# A nanobody against glutaredoxin, side chain by side chain

The starting design is a nanobody (VHH) that sits on a glutaredoxin from Pseudomonadota, using all three CDRs and part of its framework.

Target sequence: MPDIVMYTTAMCPYCVRAKMLLQRKGMKWEEKRIDLDHSLAGEMQQRSNRRTVPQIFIGEHHVGGYDDMAELDAMGQLDPMLGLAPPRVPGDASHTMDASEDAPT

Starting nanobody: QVQLQESGGGLVQAGGSLRLSCTTSGFTSGIALVSWFRQAPGEEREFVGAIVVRDGETDYADSVKGRFTISRDNAKNTFYLQMNSLKTEDTAVYYCAATDLPPGAPYDLDVKEYWGQGTQVTVSS

Backbone model:
Amino acid sequence: MPDIVMYTTAMCPYCVRAKMLLQRKGMKWEEKRIDLDHSLAGEMQQRSNRRTVPQIFIGEHHVGGYDDMAELDAMGQLDPMLGLAPPRVPGDASHTMDASEDAPT
Amino acid sequence: QVQLQESGGGLVQAGGSLRLSCTTSGFTSGIALVSWFRQAPGEEREFVGAIVVRDGETDYADSVKGRFTISRDNAKNTFYLQMNSLKTEDTAVYYCAATDLPPGAPYDLDVKEYWGQGTQVTVSS
Repeated sequence: MPDIVMYTTAMCPYCVRAKMLLQRKGMKWEEKRIDLDHSLAGEMQQRSNRRTVPQIFIGEHHVGGYDDMAELDAMGQLDPMLGLAPPRVPGDASHTMDASEDAPT
Repeated sequence: QVQLQESGGGLVQAGGSLRLSCTTSGFTSGIALVSWFRQAPGEEREFVGAIVVRDGETDYADSVKGRFTISRDNAKNTFYLQMNSLKTEDTAVYYCAATDLPPGAPYDLDVKEYWGQGTQVTVSS
């Protein structure tokens, strides 16, 4: 299982969507609540160069926020990063992800 | 100016149902998310669930999944927490909370969070 870390606040709308996306894939994550521990906000800013939540990391790789993760998922690139599928070849855009992919909601 | 008002709390028997309301007013930028929290005596405030206003996506604490549902009445600026199959451990003061933030806007620590005064829910055996 890859180490997934998500920086969040309780009141963040895209944090809710990011959790739902990972839950639909059966993944678990470590949640770092920057609203409960402000040192974690500094940690997030240093690791991501961002002040906003969510920020998602898979291992050492900074995925970005919810929009970044959702875009990777739509392109079929997220599942390999999560260990759910083999890595995709760059430029494989000729293969369209078809109706078997879950739609975001 | 900005106000959140919970209502609908009360005494209910275990196994029963109760619907809480959160009426919002005074928000100028919009509301991106409404959350429900609860606090039992001597415990920390606990997340119950949230609804993303733009698209209706919800998240719930594991302890309430399948029993609680959050919904919205757009015409009335009112959000609901439907609580079914209530247990004595659901006894708490319930709070709604929201942000003055347009849907889709980025979220950081500078976003102001607003809280209601709370409504008591007591579940008797």

Residues are numbered sequentially along each chain, not by an antibody scheme. Every structure here, and every gain, loss or tie, is a computed estimate rather than a measurement.

The binder's L33, F37, A97, T99, Y107 and E113 gather around M11, in a target loop. On one side, CDR2 lies against the target helix bearing P13, V16, R17 and K19. On the other, CDR3 reaches target loop residues I34, D35 and R51 to V53. Each mutant is made from, and compared with, the best design so far, called the incumbent.

## Around the target's M11

Swap in E113W and the binder ends up with weaker predicted binding. The CDR3 glutamate rests against target M11, whereas the mutant cannot be placed reliably. The large indole may not fit there.

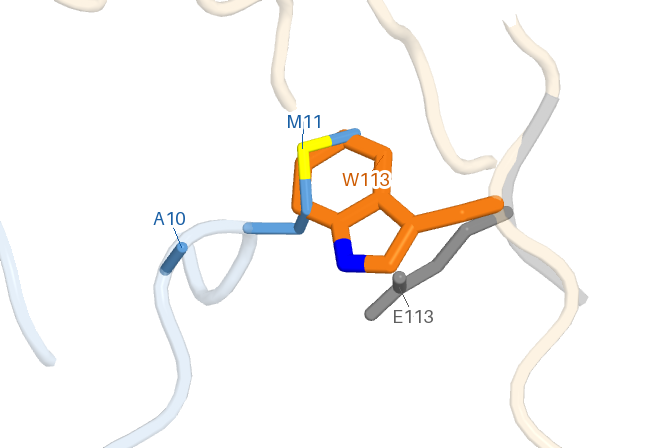
E113W near target A10 and M11, overlaid on the earlier pose, with the old side chain gray, the new one orange and target residues blue. Throughout, dashed lines are the polar contacts of just the one model drawn; only those that persist from model to model count as bonds in the text.

The predicted consequence of A32K+S35Q+E113I is weakened binding. In CDR1, A32 grazes target P13 and S35 grazes target A10 and M11. Both grow longer as E113 becomes branched and nonpolar. No dependable pose results, and no single change can be blamed.

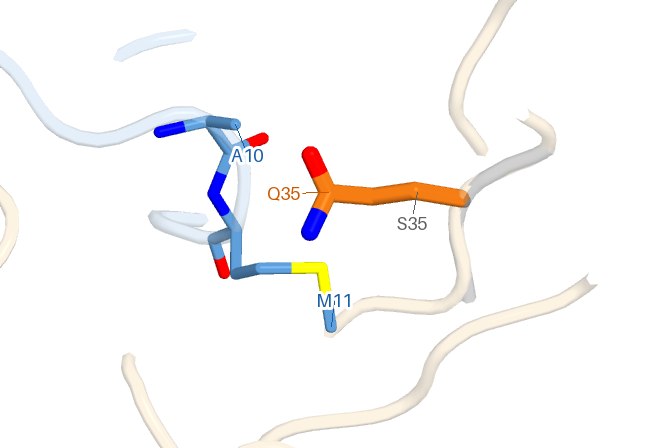
S35Q near target A10 and M11, overlaid on the earlier pose.

Swapping in A97K is expected to leave the nanobody a weaker binder. The methyl group of this CDR3 alanine meets target M11. The mutant's placement is uncertain, but a long, charged lysine probably suits this nonpolar contact poorly.

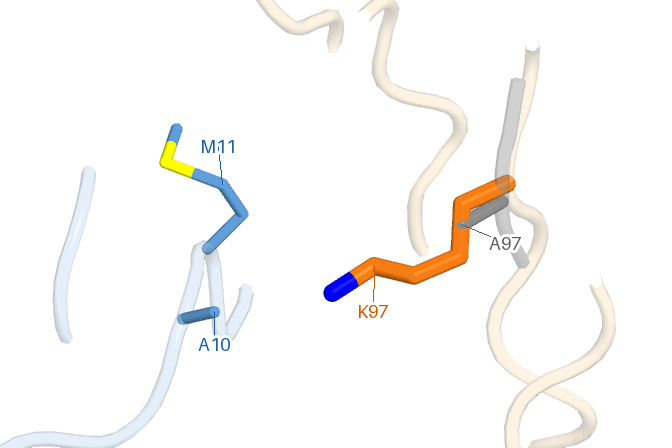
A97K beside target A10 and M11.

Swap in L33R and modelled binding ends up weaker. The CDR1 leucine lies against target M11 and P13, both nonpolar. Arginine yields no trustworthy pose, plausibly because its charge is costly to bury there.

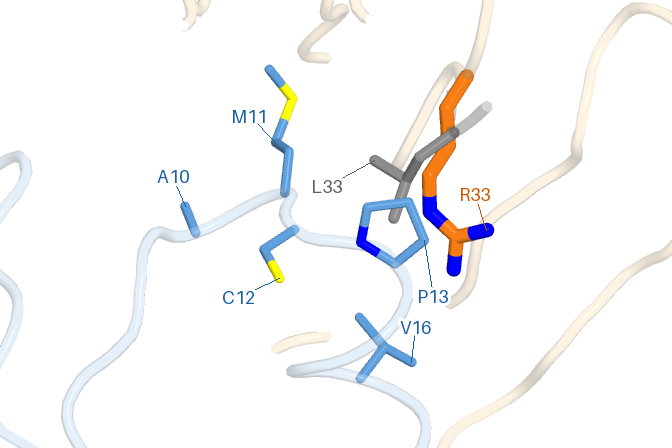
L33R with target A10, M11, C12, P13 and V16.

## CDR3 and the target's loops

The computed consequence of D55K+Y107F+L109W is weaker binding. In CDR2, a positive charge replaces the salt-bridge partner of target R17. In CDR3, Y107 loses its hydroxyl, and a bulkier residue replaces the leucine against target I34 and D35. Charge repulsion is a reasonable suspect, but the changes come together and the pose is unresolved.

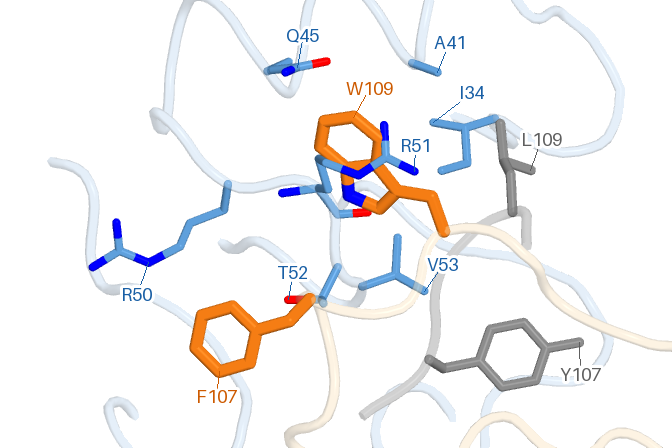
Y107F and L109W, overlaid on the earlier pose, with target residues including I34, R51, T52 and V53.

Swapping in A32V+Y107W+D110Y leaves a weaker predicted binder. The changes add bulk near target P13, enlarge the ring beside target M11 and C12, and remove a salt bridge to target R51. Any of these could matter, and there is no reliable complex to inspect.

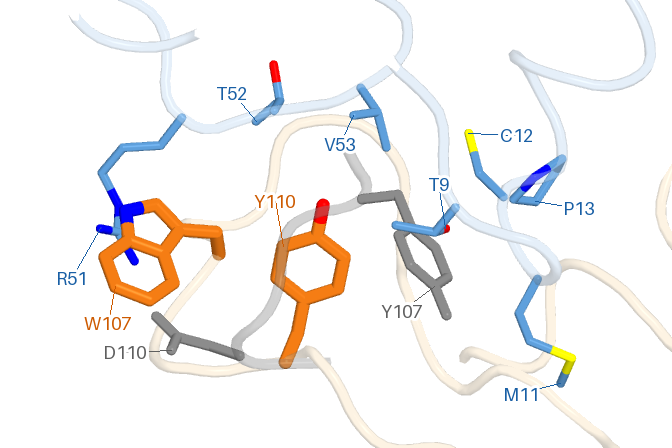
Y107W and D110Y, overlaid on the earlier pose, with target residues including M11, C12, R51 and V53.

Swap in Y107I alone and predicted affinity falls. The tyrosine touches target T9, M11, C12 and V53, and its backbone hydrogen-bonds to that of V53. Isoleucine gives no settled pose, and its short, branched chain probably cannot cover the same surface.

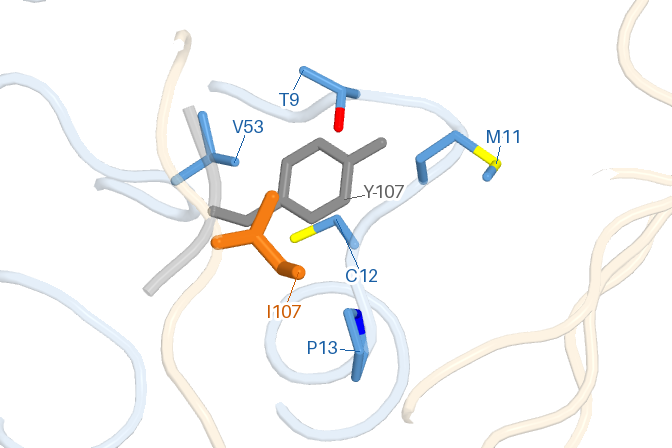
Y107I among target T9, M11, C12, P13 and V53.

## CDR2 along the helix

The predicted consequence of R54Y is preserved binding. The binder's arginine sits near the like charge of target R17, which tyrosine only brushes. Binder S35 and F47 gain contacts with target A10, while binder L109 loses target I34. Removing the repulsion is apparently not enough, and the incumbent stays.

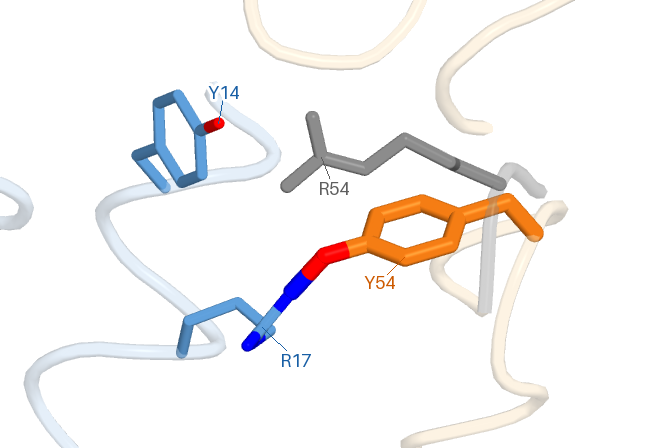
R54Y near target Y14 and R17.

Swapping in T58P is expected to leave an about equally good binder. Threonine skims target V16 and M20, and proline makes no lasting contact. Binder D59 gains a salt bridge to target R17 but loses V16. In CDR3, L109 reaches target M44 and E113 hydrogen-bonds to target T9, while Y107 loses target T9 and M11. These shifts may cancel, and the change is not kept.

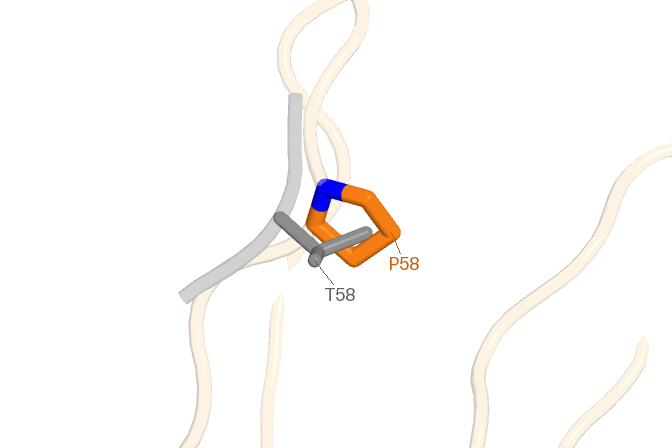
T58P, with the old binder laid onto the new pose and no target residue close enough to draw.

Swap in E57R+D59I+Y107F and the binder ends up weaker in the prediction. Position 57 turns positive near target R17 and R24, position 59 can no longer form its salt bridge to target K19, and Y107 loses its hydroxyl. Both charge changes look unsuited to a basic helix, though the pose is uncertain and neither is isolated.

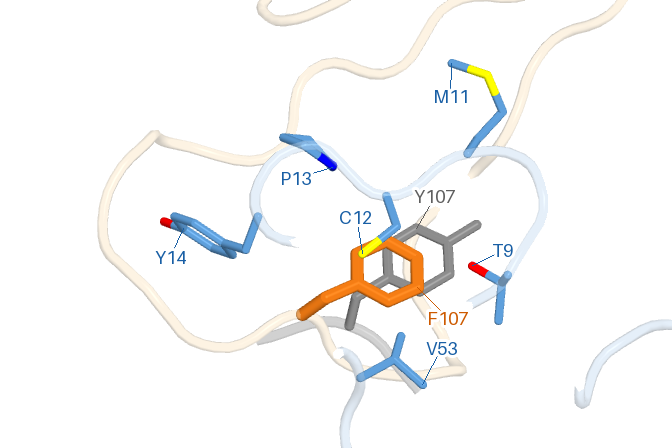
Y107F with target T9, M11, C12, P13, Y14 and V53.

## Small residues facing target A10 to Y14

The modelled consequence of S35W is weakened binding. The CDR1 serine lightly touches target A10 and M11, and the mutant has no convincing placement. A light contact need not mean spare room, and tryptophan probably overfills this space.

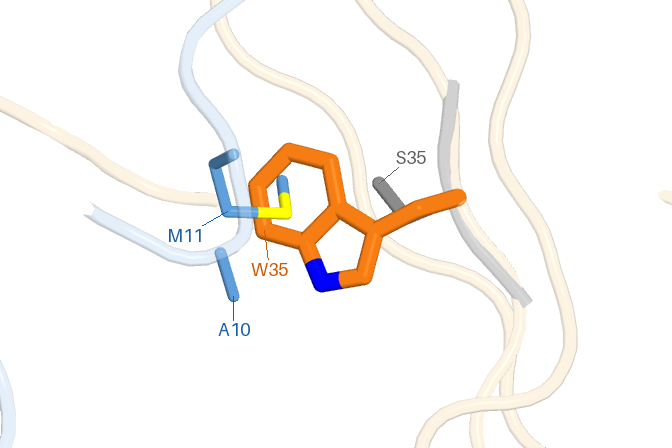
S35W near target A10 and M11, overlaid on the earlier pose.

Swapping in G104S is predicted to leave a weaker binder. This CDR3 glycine only grazes target Y14 and the mutant's pose is unresolved, so contacts do not explain the result. The loop may need backbone angles that favor glycine.

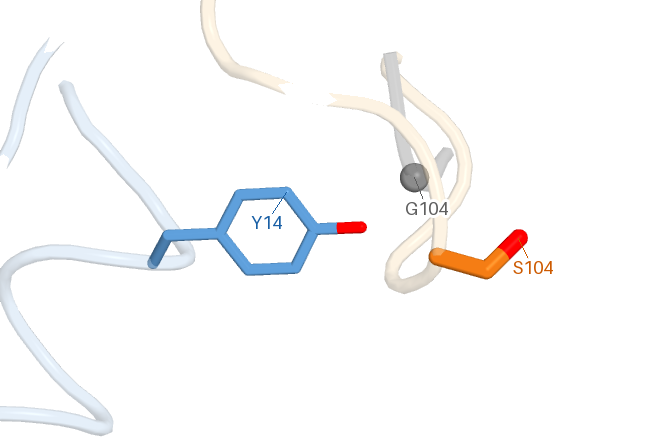
G104S beside target Y14.

## The flanks at target R17 and T52

Swap in R54E+E57L+D108S and the nanobody ends up a stronger predicted binder. E54 replaces a like-charge encounter with a salt bridge to target R17, and L57 settles against that arginine, which E57 hardly reached. S108 touches target T52 less than aspartate did, and binder S35 gains a hydrogen bond to the backbone of target A10. The charge reversal is an attractive explanation, but it is not tested alone. All three changes enter the new incumbent.

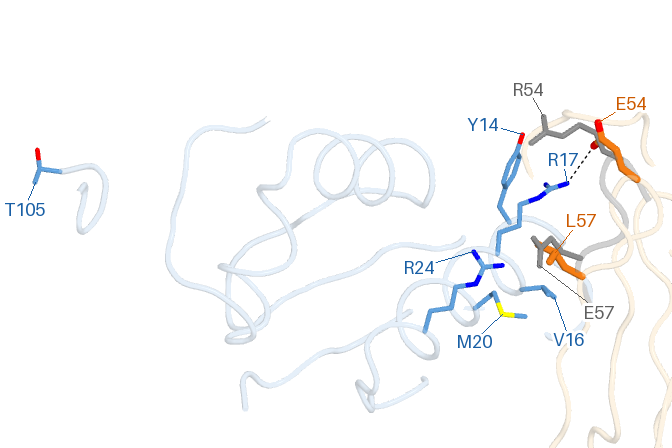
E57L and R54E with target residues including V16, R17, M20 and R24.

The predicted consequence of S108T is greatly strengthened binding. Serine merely skims target R51 and T52, while threonine, one methyl group larger, sits against both. Elsewhere in CDR3, T99 trades packing against target M11 for a hydrogen bond to its backbone, L101 meets target Y14, and the backbone of A105 hydrogen-bonds to that tyrosine. The branched side chain may both fill a gap and steady the loop. This mutant becomes the incumbent.

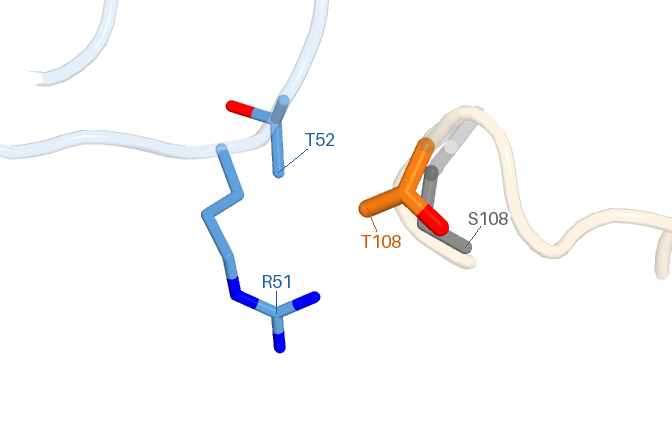
S108T beside target R51 and T52.

Swapping in L57I+P106K+E113A leaves predicted binding about the same. Position 57 keeps target M20 and shifts from R17 to V16. K106 lies against target T52 and forms a salt bridge with target D67, while A113 nearly loses target M11. Binder T99 reverts to packing, and the L101 and A105 contacts with target Y14 disappear. Gains seem to offset losses, and the incumbent stays.

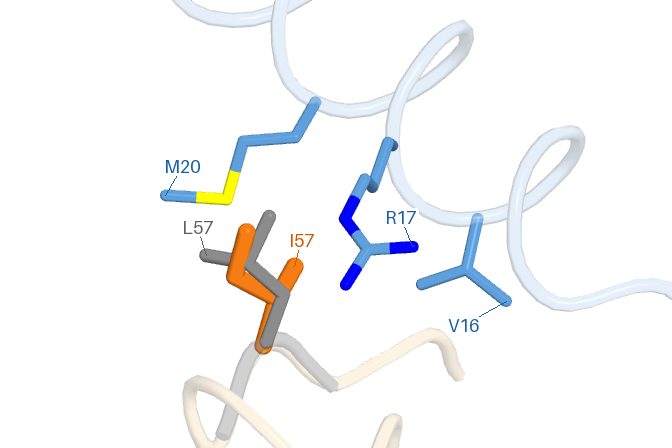
L57I with target V16, R17 and M20.

## The helix face and the edge of CDR1

Swap in V52I and computed binding ends up weaker. The CDR2 valine contacts target P13 and V16. Isoleucine keeps both and adds R17, and binder Y107 gains target P13. However, CDR3 loses the T99 hydrogen bond to target M11 and the L101 and A105 contacts with target Y14. The extra carbon may nudge the binder out of its better seating.

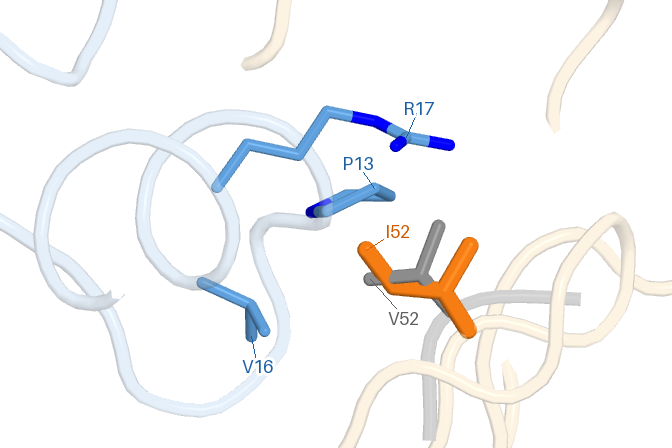
V52I against target P13, V16 and R17.

The predicted consequence of G30N is strengthened binding. Neither residue at this CDR1 position touches the target consistently, so the contacts offer no explanation. N30 is carried into the new incumbent.

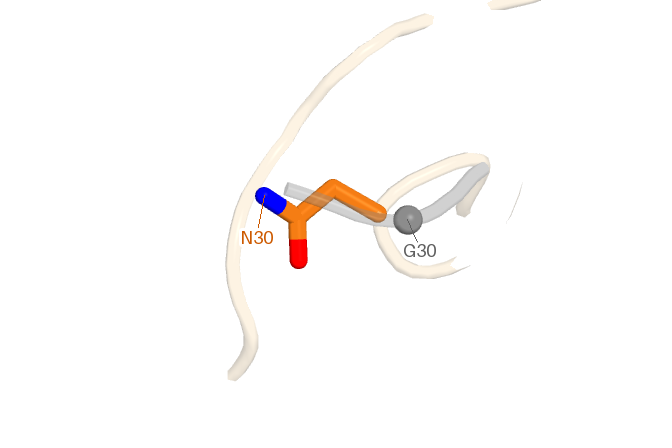
G30N, with no target residue close enough to draw.

Swapping in D59S is expected to leave a weaker binder. Serine keeps the contact with target V16 but loses the salt bridge to target K19, which suggests that the charge matters here. The incumbent keeps D59.

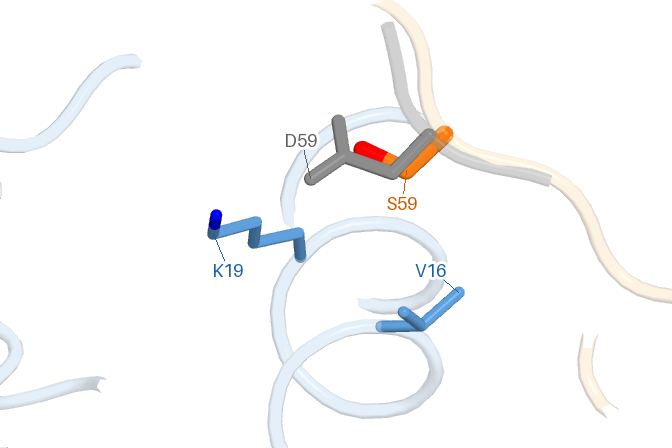
D59S near target V16 and K19.

## The whole interface

The best design carries G30N+R54E+E57L+D108T relative to the start. It is predicted to bind far better, with a confidently modelled interface.

Final sequence: QVQLQESGGGLVQAGGSLRLSCTTSGFTSNIALVSWFRQAPGEEREFVGAIVVEDGLTDYADSVKGRFTISRDNAKNTFYLQMNSLKTEDTAVYYCAATDLPPGAPYTLDVKEYWGQGTQVTVSS

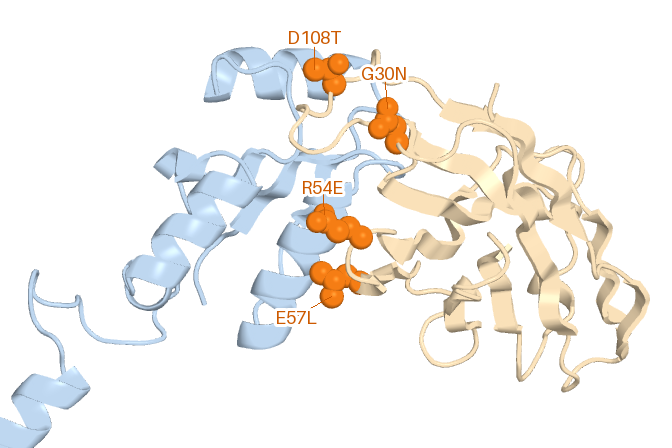
The final complex, with the target pale blue, the binder pale orange and side chains that differ from the start as orange spheres.

The predictions favor a close, largely nonpolar fit around target M11, with leucine at binder position 33, small residues at 35 and 97, and tyrosine at 107 reaching across to target V53. They disfavor long positive side chains at 33 and 97, and tryptophan at 35 or 113.

Along the helix, they favor an acidic CDR2, with E54 and D55 facing target R17 and D59 facing target K19. Binder L57 adds nonpolar contact, and position 52 does better with valine than with the larger isoleucine.

In CDR3, they favor glycine over serine at 104 and, strongly, threonine over serine at 108. Asparagine at 30 in CDR1 is also preferred, for no evident reason. Be wary of changes that cost CDR3 its contacts with target Y14 and the M11 backbone, since mutants that lose them show no predicted gain, even when they add contacts elsewhere.